The target is a toxin of the RelE/ParE family, part of a type II toxin-antitoxin system from Eubacteriales. The site lies mostly on helices, with a little strand at one edge, and combines a hydrophobic patch with charged and polar neighbours.

Target sequence: MYRIQYSPIAKEDLLRIKDYISNEFDKATAENAIRAIINKINNLGEYPLMGRPLSNIIDVSTDYMYLVVEKNYVFYRNENQCVKIIRILDTRQDYMHALFKIREIEE

The binder is a 117-residue nanobody that starts as: EVQLVESGGGLVQPGGSLRLSCVGSGRNFGIYNIGWYRQAPGQEPEFLARITFDGDTNYADSVKGRFTISRDLAKSTVYLQMDYLKPEDTAVYYCNADSEFLDLDAWGQGTQVTVSS

This is the structural model for those sequences.
Amino acid sequence: MYRIQYSPIAKEDLLRIKDYISNEFDKATAENAIRAIINKINNLGEYPLMGRPLSNIIDVSTDYMYLVVEKNYVFYRNENQCVKIIRILDTRQDYMHALFKIREIEE
Amino acid sequence: EVQLVESGGGLVQPGGSLRLSCVGSGRNFGIYNIGWYRQAPGQEPEFLARITFDGDTNYADSVKGRFTISRDLAKSTVYLQMDYLKPEDTAVYYCNADSEFLDLDAWGQGTQVTVSS
Repeated sequence: MYRIQYSPIAKEDLLRIKDYISNEFDKATAENAIRAIINKINNLGEYPLMGRPLSNIIDVSTDYMYLVVEKNYVFYRNENQCVKIIRILDTRQDYMHALFKIREIEE
Repeated sequence: EVQLVESGGGLVQPGGSLRLSCVGSGRNFGIYNIGWYRQAPGQEPEFLARITFDGDTNYADSVKGRFTISRDLAKSTVYLQMDYLKPEDTAVYYCNADSEFLDLDAWGQGTQVTVSS
């Protein structure tokens, strides 16, 4: 079973998601969404490949994987029997900037 | 709300070992941070060990090297392995669940550990 490790920024992403949903809906809805996200992520310990390669949907060479839960992308990578959670971002966000800081074409 | 039940306490001789279990109720046990604390009569509660929802561990200096926290998410269980027990480890041991993301502070009923010849 793979160990799961959250980046500090991914933990902050979860807090932002909780706060956003709490303000837009209510506390119970926010807590249910957070539980669903963390539970889905915990399944990666047993099934580290259940997400999809991010390279399938973008033009950047990367070993990042993603899955979608509660209208959020969970971006992760597998390394040394560890699932590293990189970011958790709303599906409508500019995740290319958040992940790669890409604003220009590089040659 | 999560309910926690401790077990595995008992009487043990100095130098012995015990493994405590903290079993959580309900689904999504893996969202919680779980900690172990102890309290002897007339004493302040003492933090011992903690495992975060994402699996990081932290120990009090007083038990580092002797106590080990671990978890089995499939069984909704957190363990405290206690080795090289001393009479001063005699106390009631409690597990606690909290979260950075939920309004939660849940405690078990406690299990007695007595270290005596």

Residues are numbered sequentially along each chain, with no antibody scheme. Every structure and every effect on binding here is computed rather than measured.

In the starting model, the binder's Ile31 in CDR1, Phe53 in CDR2 and Phe101 in CDR3 converge on target Ile38, with Phe101 also covering target Leu14, Leu15 and Ile34. Around them, binder Tyr32 hydrogen-bonds to target Arg35, while binder Asp54 and Asp103 form salt bridges with target Lys11 and Lys27, respectively. Each variant is built on the current lead, the best design so far, and compared with it.

Adding N28H and F53W to the binder should make binding tighter. In CDR1, His28 rests against target Asn39 as the asparagine did and adds a backbone hydrogen bond with target Arg35. In CDR2, Trp53 keeps the phenylalanine's contacts with target Tyr6, Lys11 and Ile38, and its larger ring also reaches Leu14. Either substitution could explain the gain, which comes even though binder Asp103 loses its salt bridge. This variant becomes the current lead.

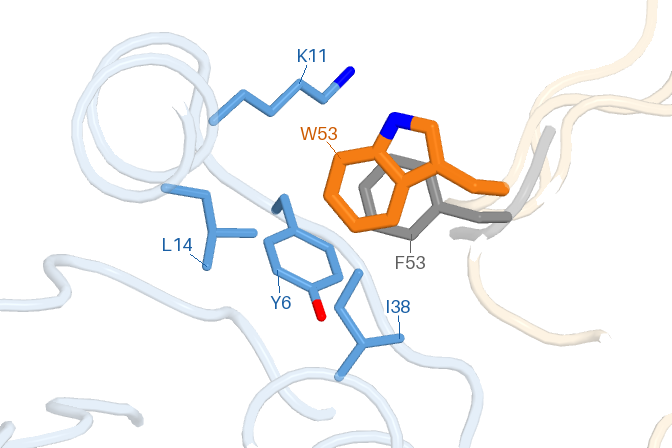
F53W beside target Tyr6, Lys11, Leu14 and Ile38, with the old side chain in gray, the new one in orange and target residues in blue. Dashes in these pictures mark polar contacts in a single prediction; the description keeps to bonds found in a majority of the models.

The computed binding call for I31Y is a large loss. Binder Ile31 nestles against target Ile34, Arg35 and Ile38, and with tyrosine there the nanobody has no reliable placement. A long, rigid ring probably does not fit the space, so isoleucine stays.

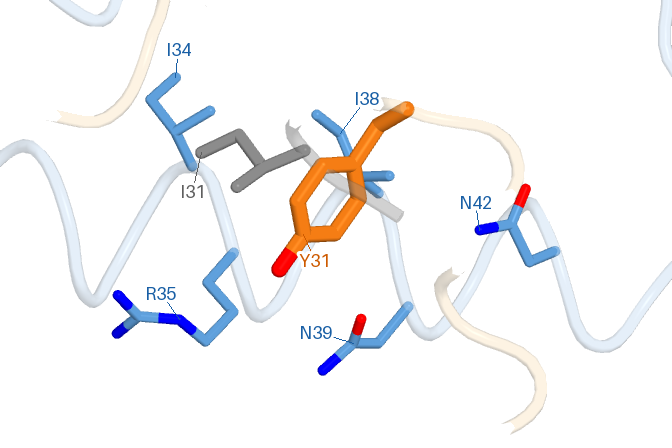
I31Y with target Ile34, Arg35, Ile38, Asn39 and Asn42.

For E100D with L102K, predicted binding is much lower. In the current lead's CDR3, Glu100 only grazes target Leu15 and Lys18, while Leu102 lies against target Glu31. Lysine might look like a natural partner for that glutamate, but no convincing complex emerges. Losing leucine's nonpolar packing is one possible cause, though the shorter acid could contribute too.

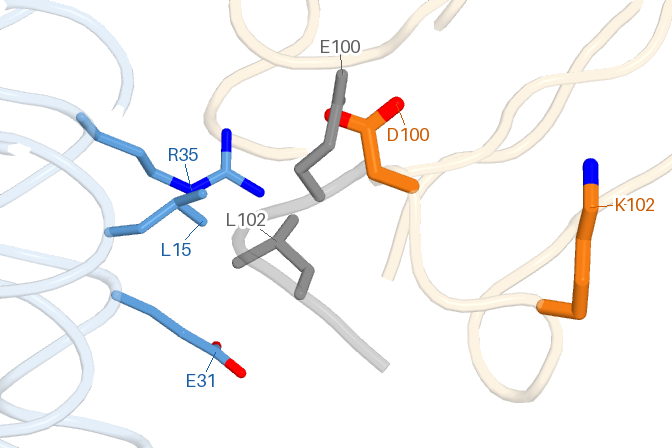
E100D and L102K laid onto the earlier design's pose, near target Leu15, Glu31 and Arg35.

R27K with F101R yields a binder expected to grip the target far less firmly. The first is a conservative swap at a CDR1 position that skims target Asn32 and Arg35. The second puts a charge where binder Phe101 covers target Leu14, Leu15, Ile34 and Ile38. Burying a charge among such side chains is costly, which makes F101R the likelier cause, but the model offers no dependable structure to check.

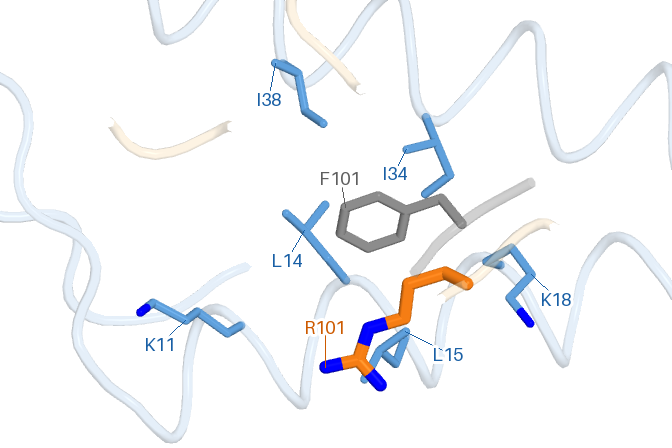
F101R overlaid on the earlier pose, among target Leu14, Leu15, Ile34 and Ile38.

Introducing H28S and W53D should make binding much weaker. Serine shortens the binder side chain next to target Asn39, and aspartate replaces the ring spanning target Tyr6, Lys11, Leu14 and Ile38. The binding mode becomes uncertain. Even with a lysine nearby, a small acid seems a poor substitute for so much aromatic surface, although this pair does not separate the two effects.

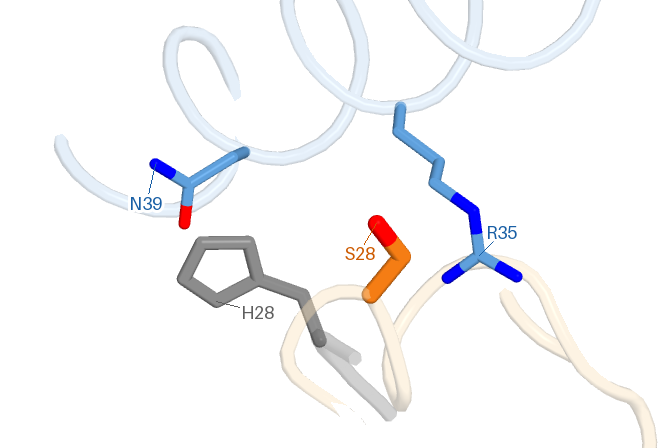
H28S superimposed on the earlier pose, with target Arg35 and Asn39.

The prediction for I31Q with L102V is a heavy loss. Glutamine brings a polar amide to the binder position facing target Ile34, Arg35 and Ile38, while valine trims the side chain against target Glu31. The model cannot settle on a complex. Since I31Y also fares badly, a preference for aliphatic side chains at position 31 is a reasonable inference.

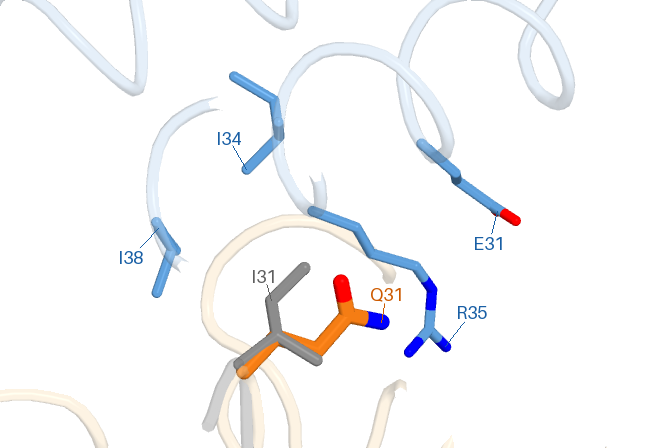
I31Q laid onto the earlier pose, beside target Glu31, Ile34, Arg35 and Ile38.

For D56N, modelled binding is steady. This CDR2 residue makes only glancing contact with target Lys11 as either aspartate or asparagine, so its charge appears to matter little here. The current lead keeps Asp56.

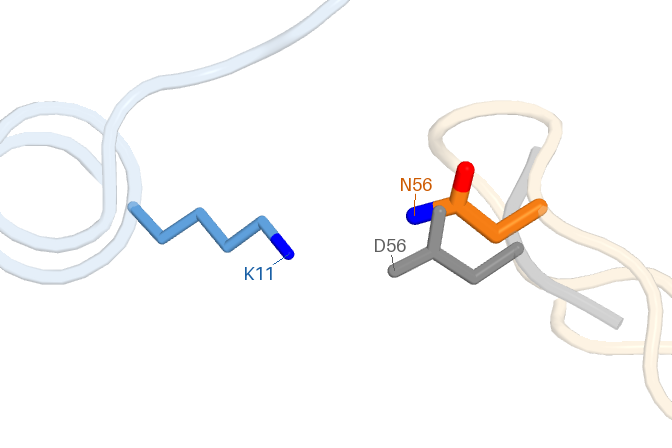
D56N next to target Lys11.

H28Q with Y32Q gives a binder predicted to hold the target far more loosely. Both original CDR1 residues hydrogen-bond with target Arg35, and binder His28 also leans on target Asn39. Glutamine can make hydrogen bonds too, yet no trustworthy pose results. Its flexible chain may fail to reproduce the geometry at one or both positions.

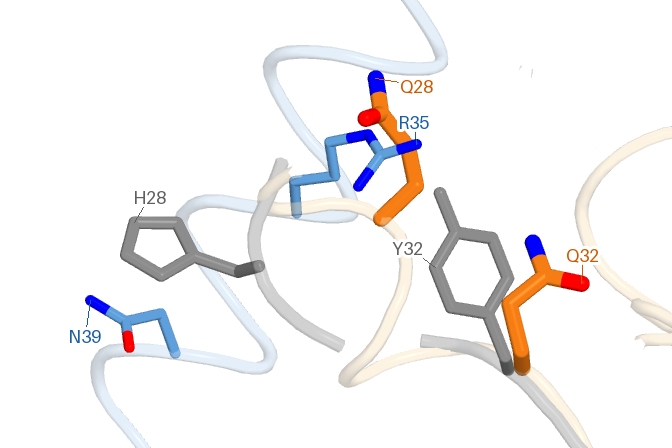
H28Q and Y32Q overlaid on the earlier pose, with target Arg35 and Asn39.

Adding R27K and H28R should weaken binding sharply. Lysine preserves the charge of binder Arg27, at the fringe of target Asn32 and Arg35, but arginine adds a positive charge where binder His28 meets Arg35. Repulsion or crowding is plausible, though the new contacts cannot be read with confidence. R27K has now appeared in two poor variants, so it cannot be assumed harmless.

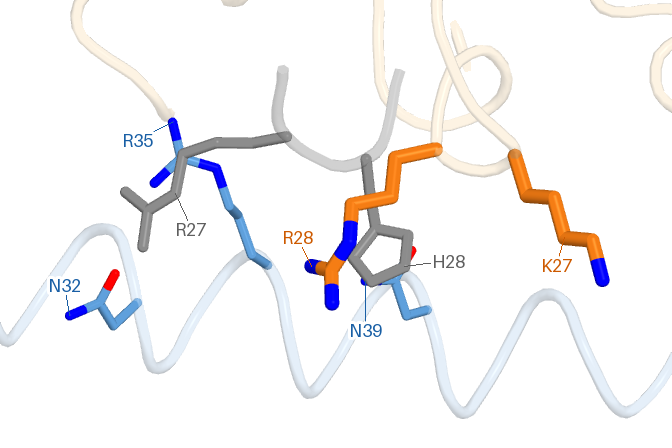
H28R and R27K near target Asn32, Arg35 and Asn39.

The computed call for R27L with L102I is a loss. Binder Ile102 still touches target Glu31, but Leu27 has no lasting contact where the arginine brushed target Asn32 and Arg35. Nearby, binder His28 loses its backbone hydrogen bond with Arg35, and binder Ile31 comes away from target Ile34. The substitutions seem to disturb how CDR1 sits, and neither is kept.

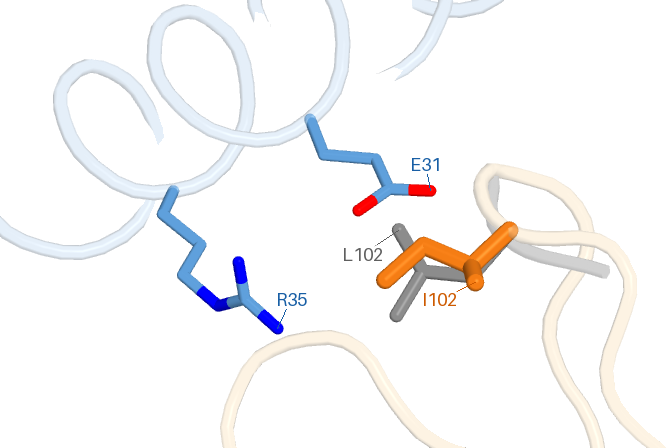
L102I with target Glu31 and Arg35.

For N33S, predicted binding is far lower. Binder Asn33, in CDR1, has no consistent contact with the target, yet changing it leaves the nanobody without a well-defined pose. The contacts do not explain this. The asparagine may help hold the binding loops in shape.

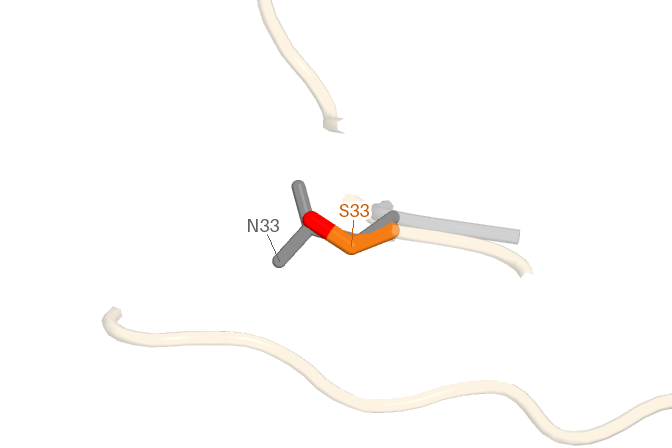
N33S, with no target residue close enough to be drawn.

R27I with D54N yields a binder expected to grip much less firmly. Binder Asp54 sits against target Tyr6 and Lys11 and makes a salt bridge with the lysine, which neutral asparagine cannot do. Isoleucine meanwhile removes the binder's arginine near target Asn32 and Arg35. Either loss could matter, and the modelled complex is too uncertain to distinguish them.

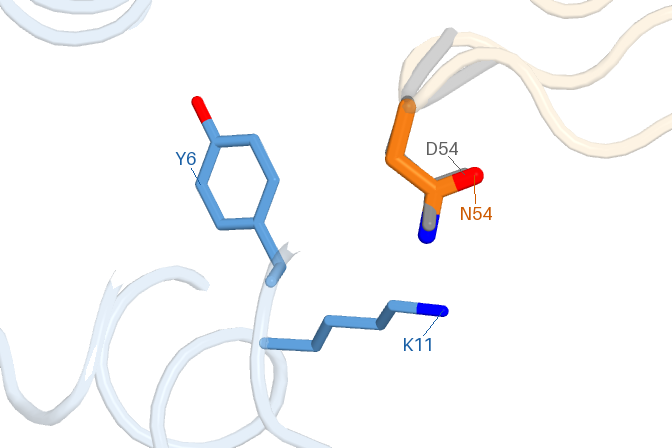
D54N superimposed on the earlier pose, beside target Tyr6 and Lys11.

Making W53F and S99L together should leave binding much weaker. Phenylalanine restores the starting residue, which did not reach target Leu14, while leucine replaces a CDR3 serine with no regular target contact. No clear placement is found. Because the starting design docks with Phe53, the smaller ring seems an incomplete explanation, and extra bulk at binder position 99 may distort the loop.

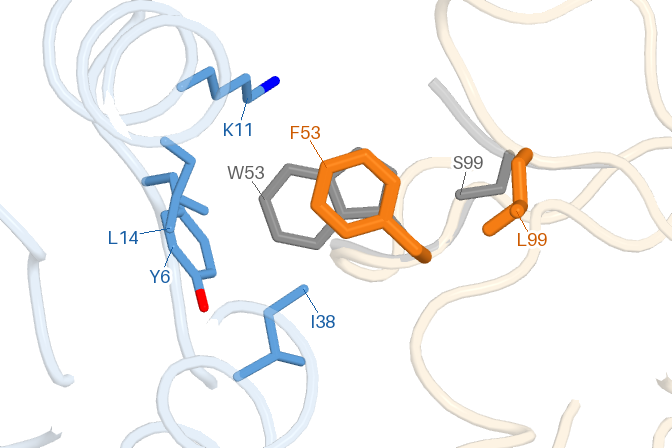
W53F and S99L laid onto the earlier pose, with target Tyr6, Lys11, Leu14 and Ile38.

The prediction for Y32V with W53F is a large loss. Alongside the smaller CDR2 ring, valine removes the side chain of binder Tyr32, a hydrogen-bond partner of target Arg35. The pose is again unreliable, perhaps because two loops give up contacts at once.

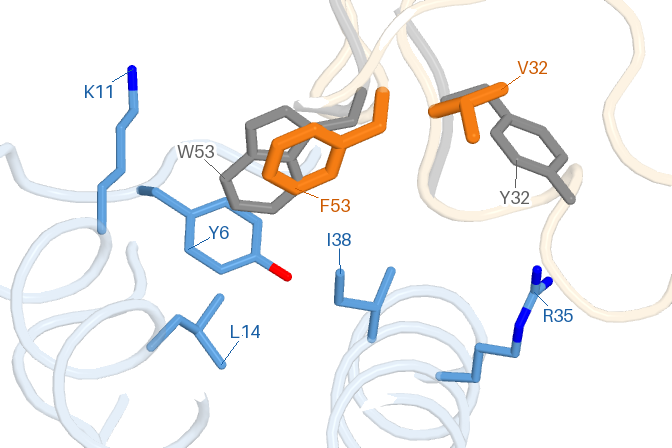
W53F and Y32V overlaid on the earlier pose, near target Tyr6, Lys11, Leu14, Arg35 and Ile38.

For H28S with L102V, predicted binding is higher. Binder Ser28 gives up the histidine's contact with target Asn39, but keeps the backbone hydrogen bond with target Arg35 and adds another hydrogen bond to it. Binder Val102 still meets target Glu31, which now forms a salt bridge with binder Arg27. The smaller side chains may let these polar partners approach each other.

Both substitutions carry forward into the current lead. Each appeared earlier in a poor variant, which now points to their companions, W53D and I31Q, as the likely causes of those losses.

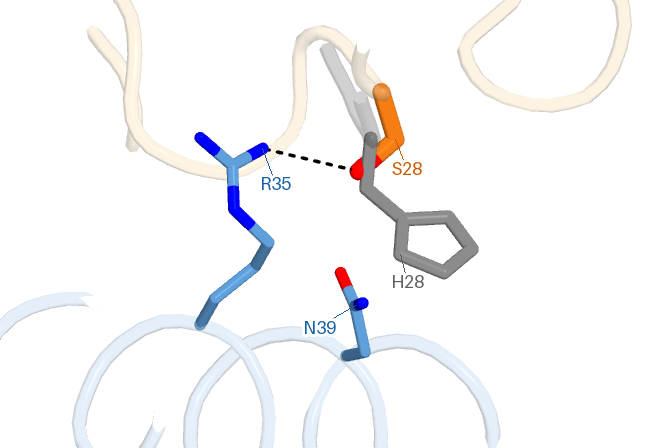
H28S beside target Arg35 and Asn39.

D56G with E100I produces a binder predicted to hold on far less firmly. Both acids are peripheral, with binder Asp56 near target Lys11 and binder Glu100 near target Leu15 and Lys18. Such light contacts do not explain why the model can no longer place the nanobody securely. Flexible glycine or branched isoleucine might change the shape of its loop.

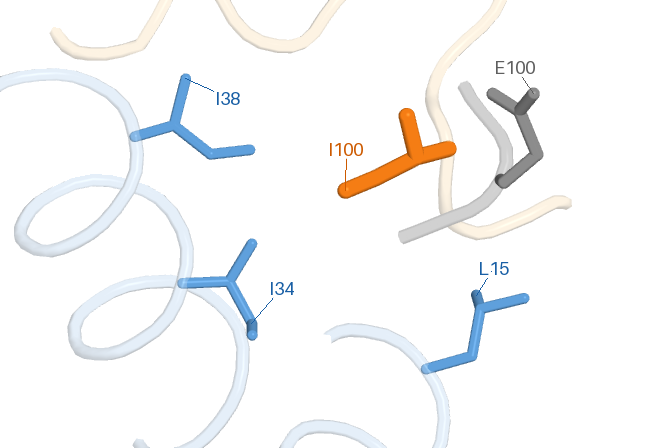
E100I superimposed on the earlier pose, with target Leu15, Ile34 and Ile38.

Adding G30I should make binding much tighter. Binder Gly30 has no side chain and, in the current lead, only skims target Ile38 and Asn42. Isoleucine lies against target Arg35 and Asn39, probably filling unused space along the helix. Even polar residues offer carbon surface for this kind of packing. Next door, binder Ile31 trades its contact with target Ile38 for one with Glu31. As the only substitution, G30I earns the credit and joins the current lead.

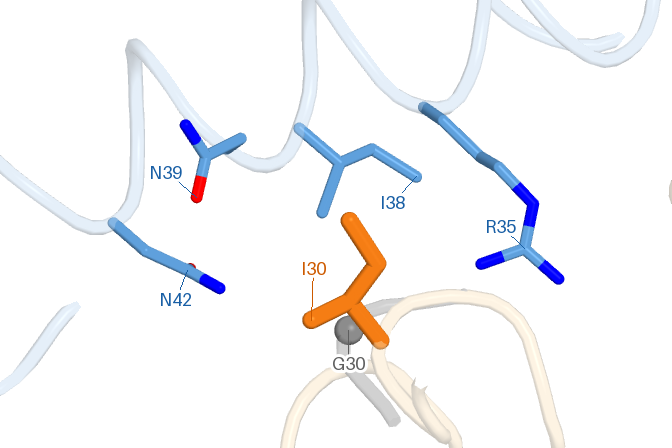
G30I among target Arg35, Ile38, Asn39 and Asn42.

The computed call for D54G with E100D is a loss. Binder Gly54 lacks the salt bridge to target Lys11 and the packing against Tyr6, leaving only faint contact with target Ile4 and Tyr6. Binder Asp100 grazes target Leu15 and Lys18 as glutamate did, and binder Phe101 gains a contact with Lys18. The missing aspartate at position 54 is the more visible explanation, consistent with the variant containing D54N.

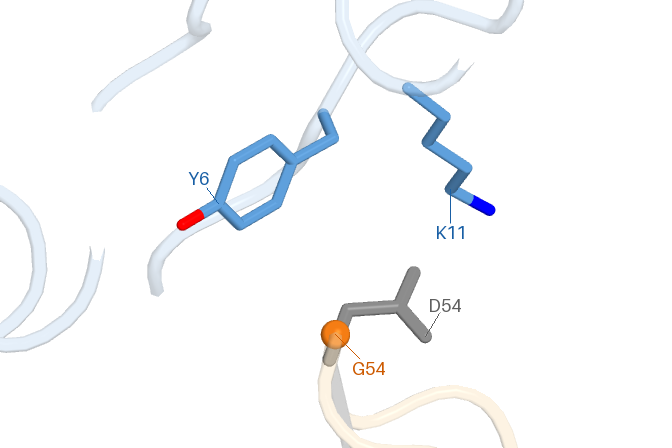
D54G next to target Tyr6 and Lys11.

I31L yields a binder expected to grip about as firmly as the current lead. Leucine contacts target Ile34, Arg35 and Ile38, where isoleucine met Glu31 and Arg35. Binder Ser28 gains packing and a hydrogen bond with target Glu31 but loses its backbone bond with Arg35. Binder Arg27 also loses its salt bridge, and binder Tyr32 its hydrogen bond. These exchanges appear to cancel, and isoleucine stays.

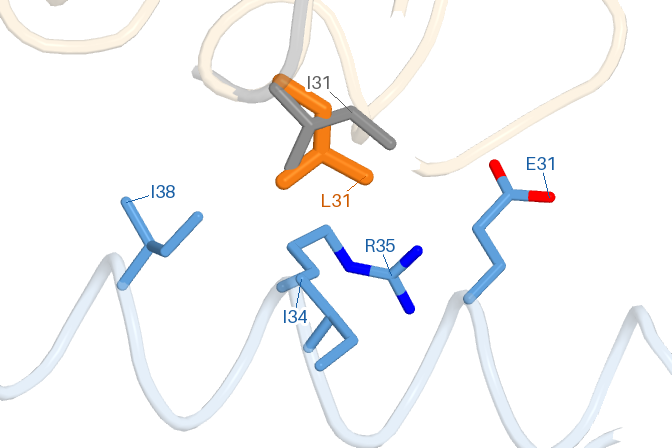
I31L with target Glu31, Ile34, Arg35 and Ile38.

The best design overall is the one completed by G30I, which differs from the start by N28S, G30I, F53W and L102V. Its modelled interface is confident, and its predicted binding is far better than the starting nanobody's.

Final sequence: EVQLVESGGGLVQPGGSLRLSCVGSGRSFIIYNIGWYRQAPGQEPEFLARITWDGDTNYADSVKGRFTISRDLAKSTVYLQMDYLKPEDTAVYYCNADSEFVDLDAWGQGTQVTVSS

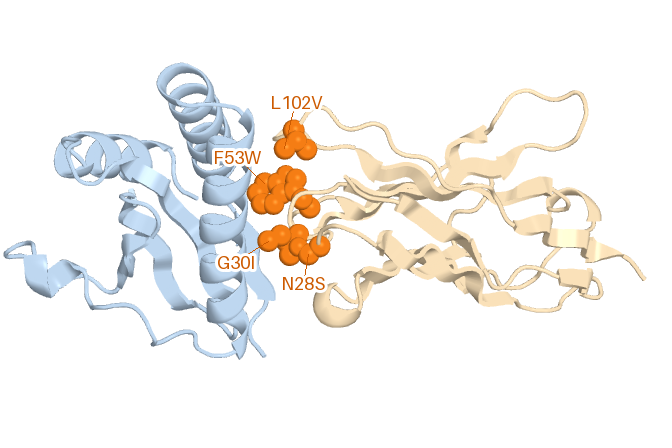
The whole final complex, with the target in pale blue, the binder in pale orange and side chains that differ from the start as orange spheres.

Against this target, the predictions favor two aromatic anchors on the hydrophobic patch: binder Trp53 across target Tyr6, Lys11, Leu14 and Ile38, and binder Phe101 across target Leu14, Leu15, Ile34 and Ile38. Beside them, they favor an aspartate at binder position 54 to pair with target Lys11. Binder Asp56 also pairs with that lysine in the final model, though its charge seems dispensable in an earlier lead.

Around target Arg35, the preferred CDR1 has isoleucine at position 30, isoleucine or leucine at 31, and hydrogen bonds from Ser28 and Tyr32. Target Glu31 is best met by binder Arg27 and a compact nonpolar residue such as valine at 102.

The predictions argue against charging either aromatic anchor or putting a bulky ring or polar amide at binder position 31, although much of that evidence comes from paired substitutions. They also favor keeping binder Asn33 and, less certainly, Ser99 and Glu100, even though these residues make little or no contact with the target.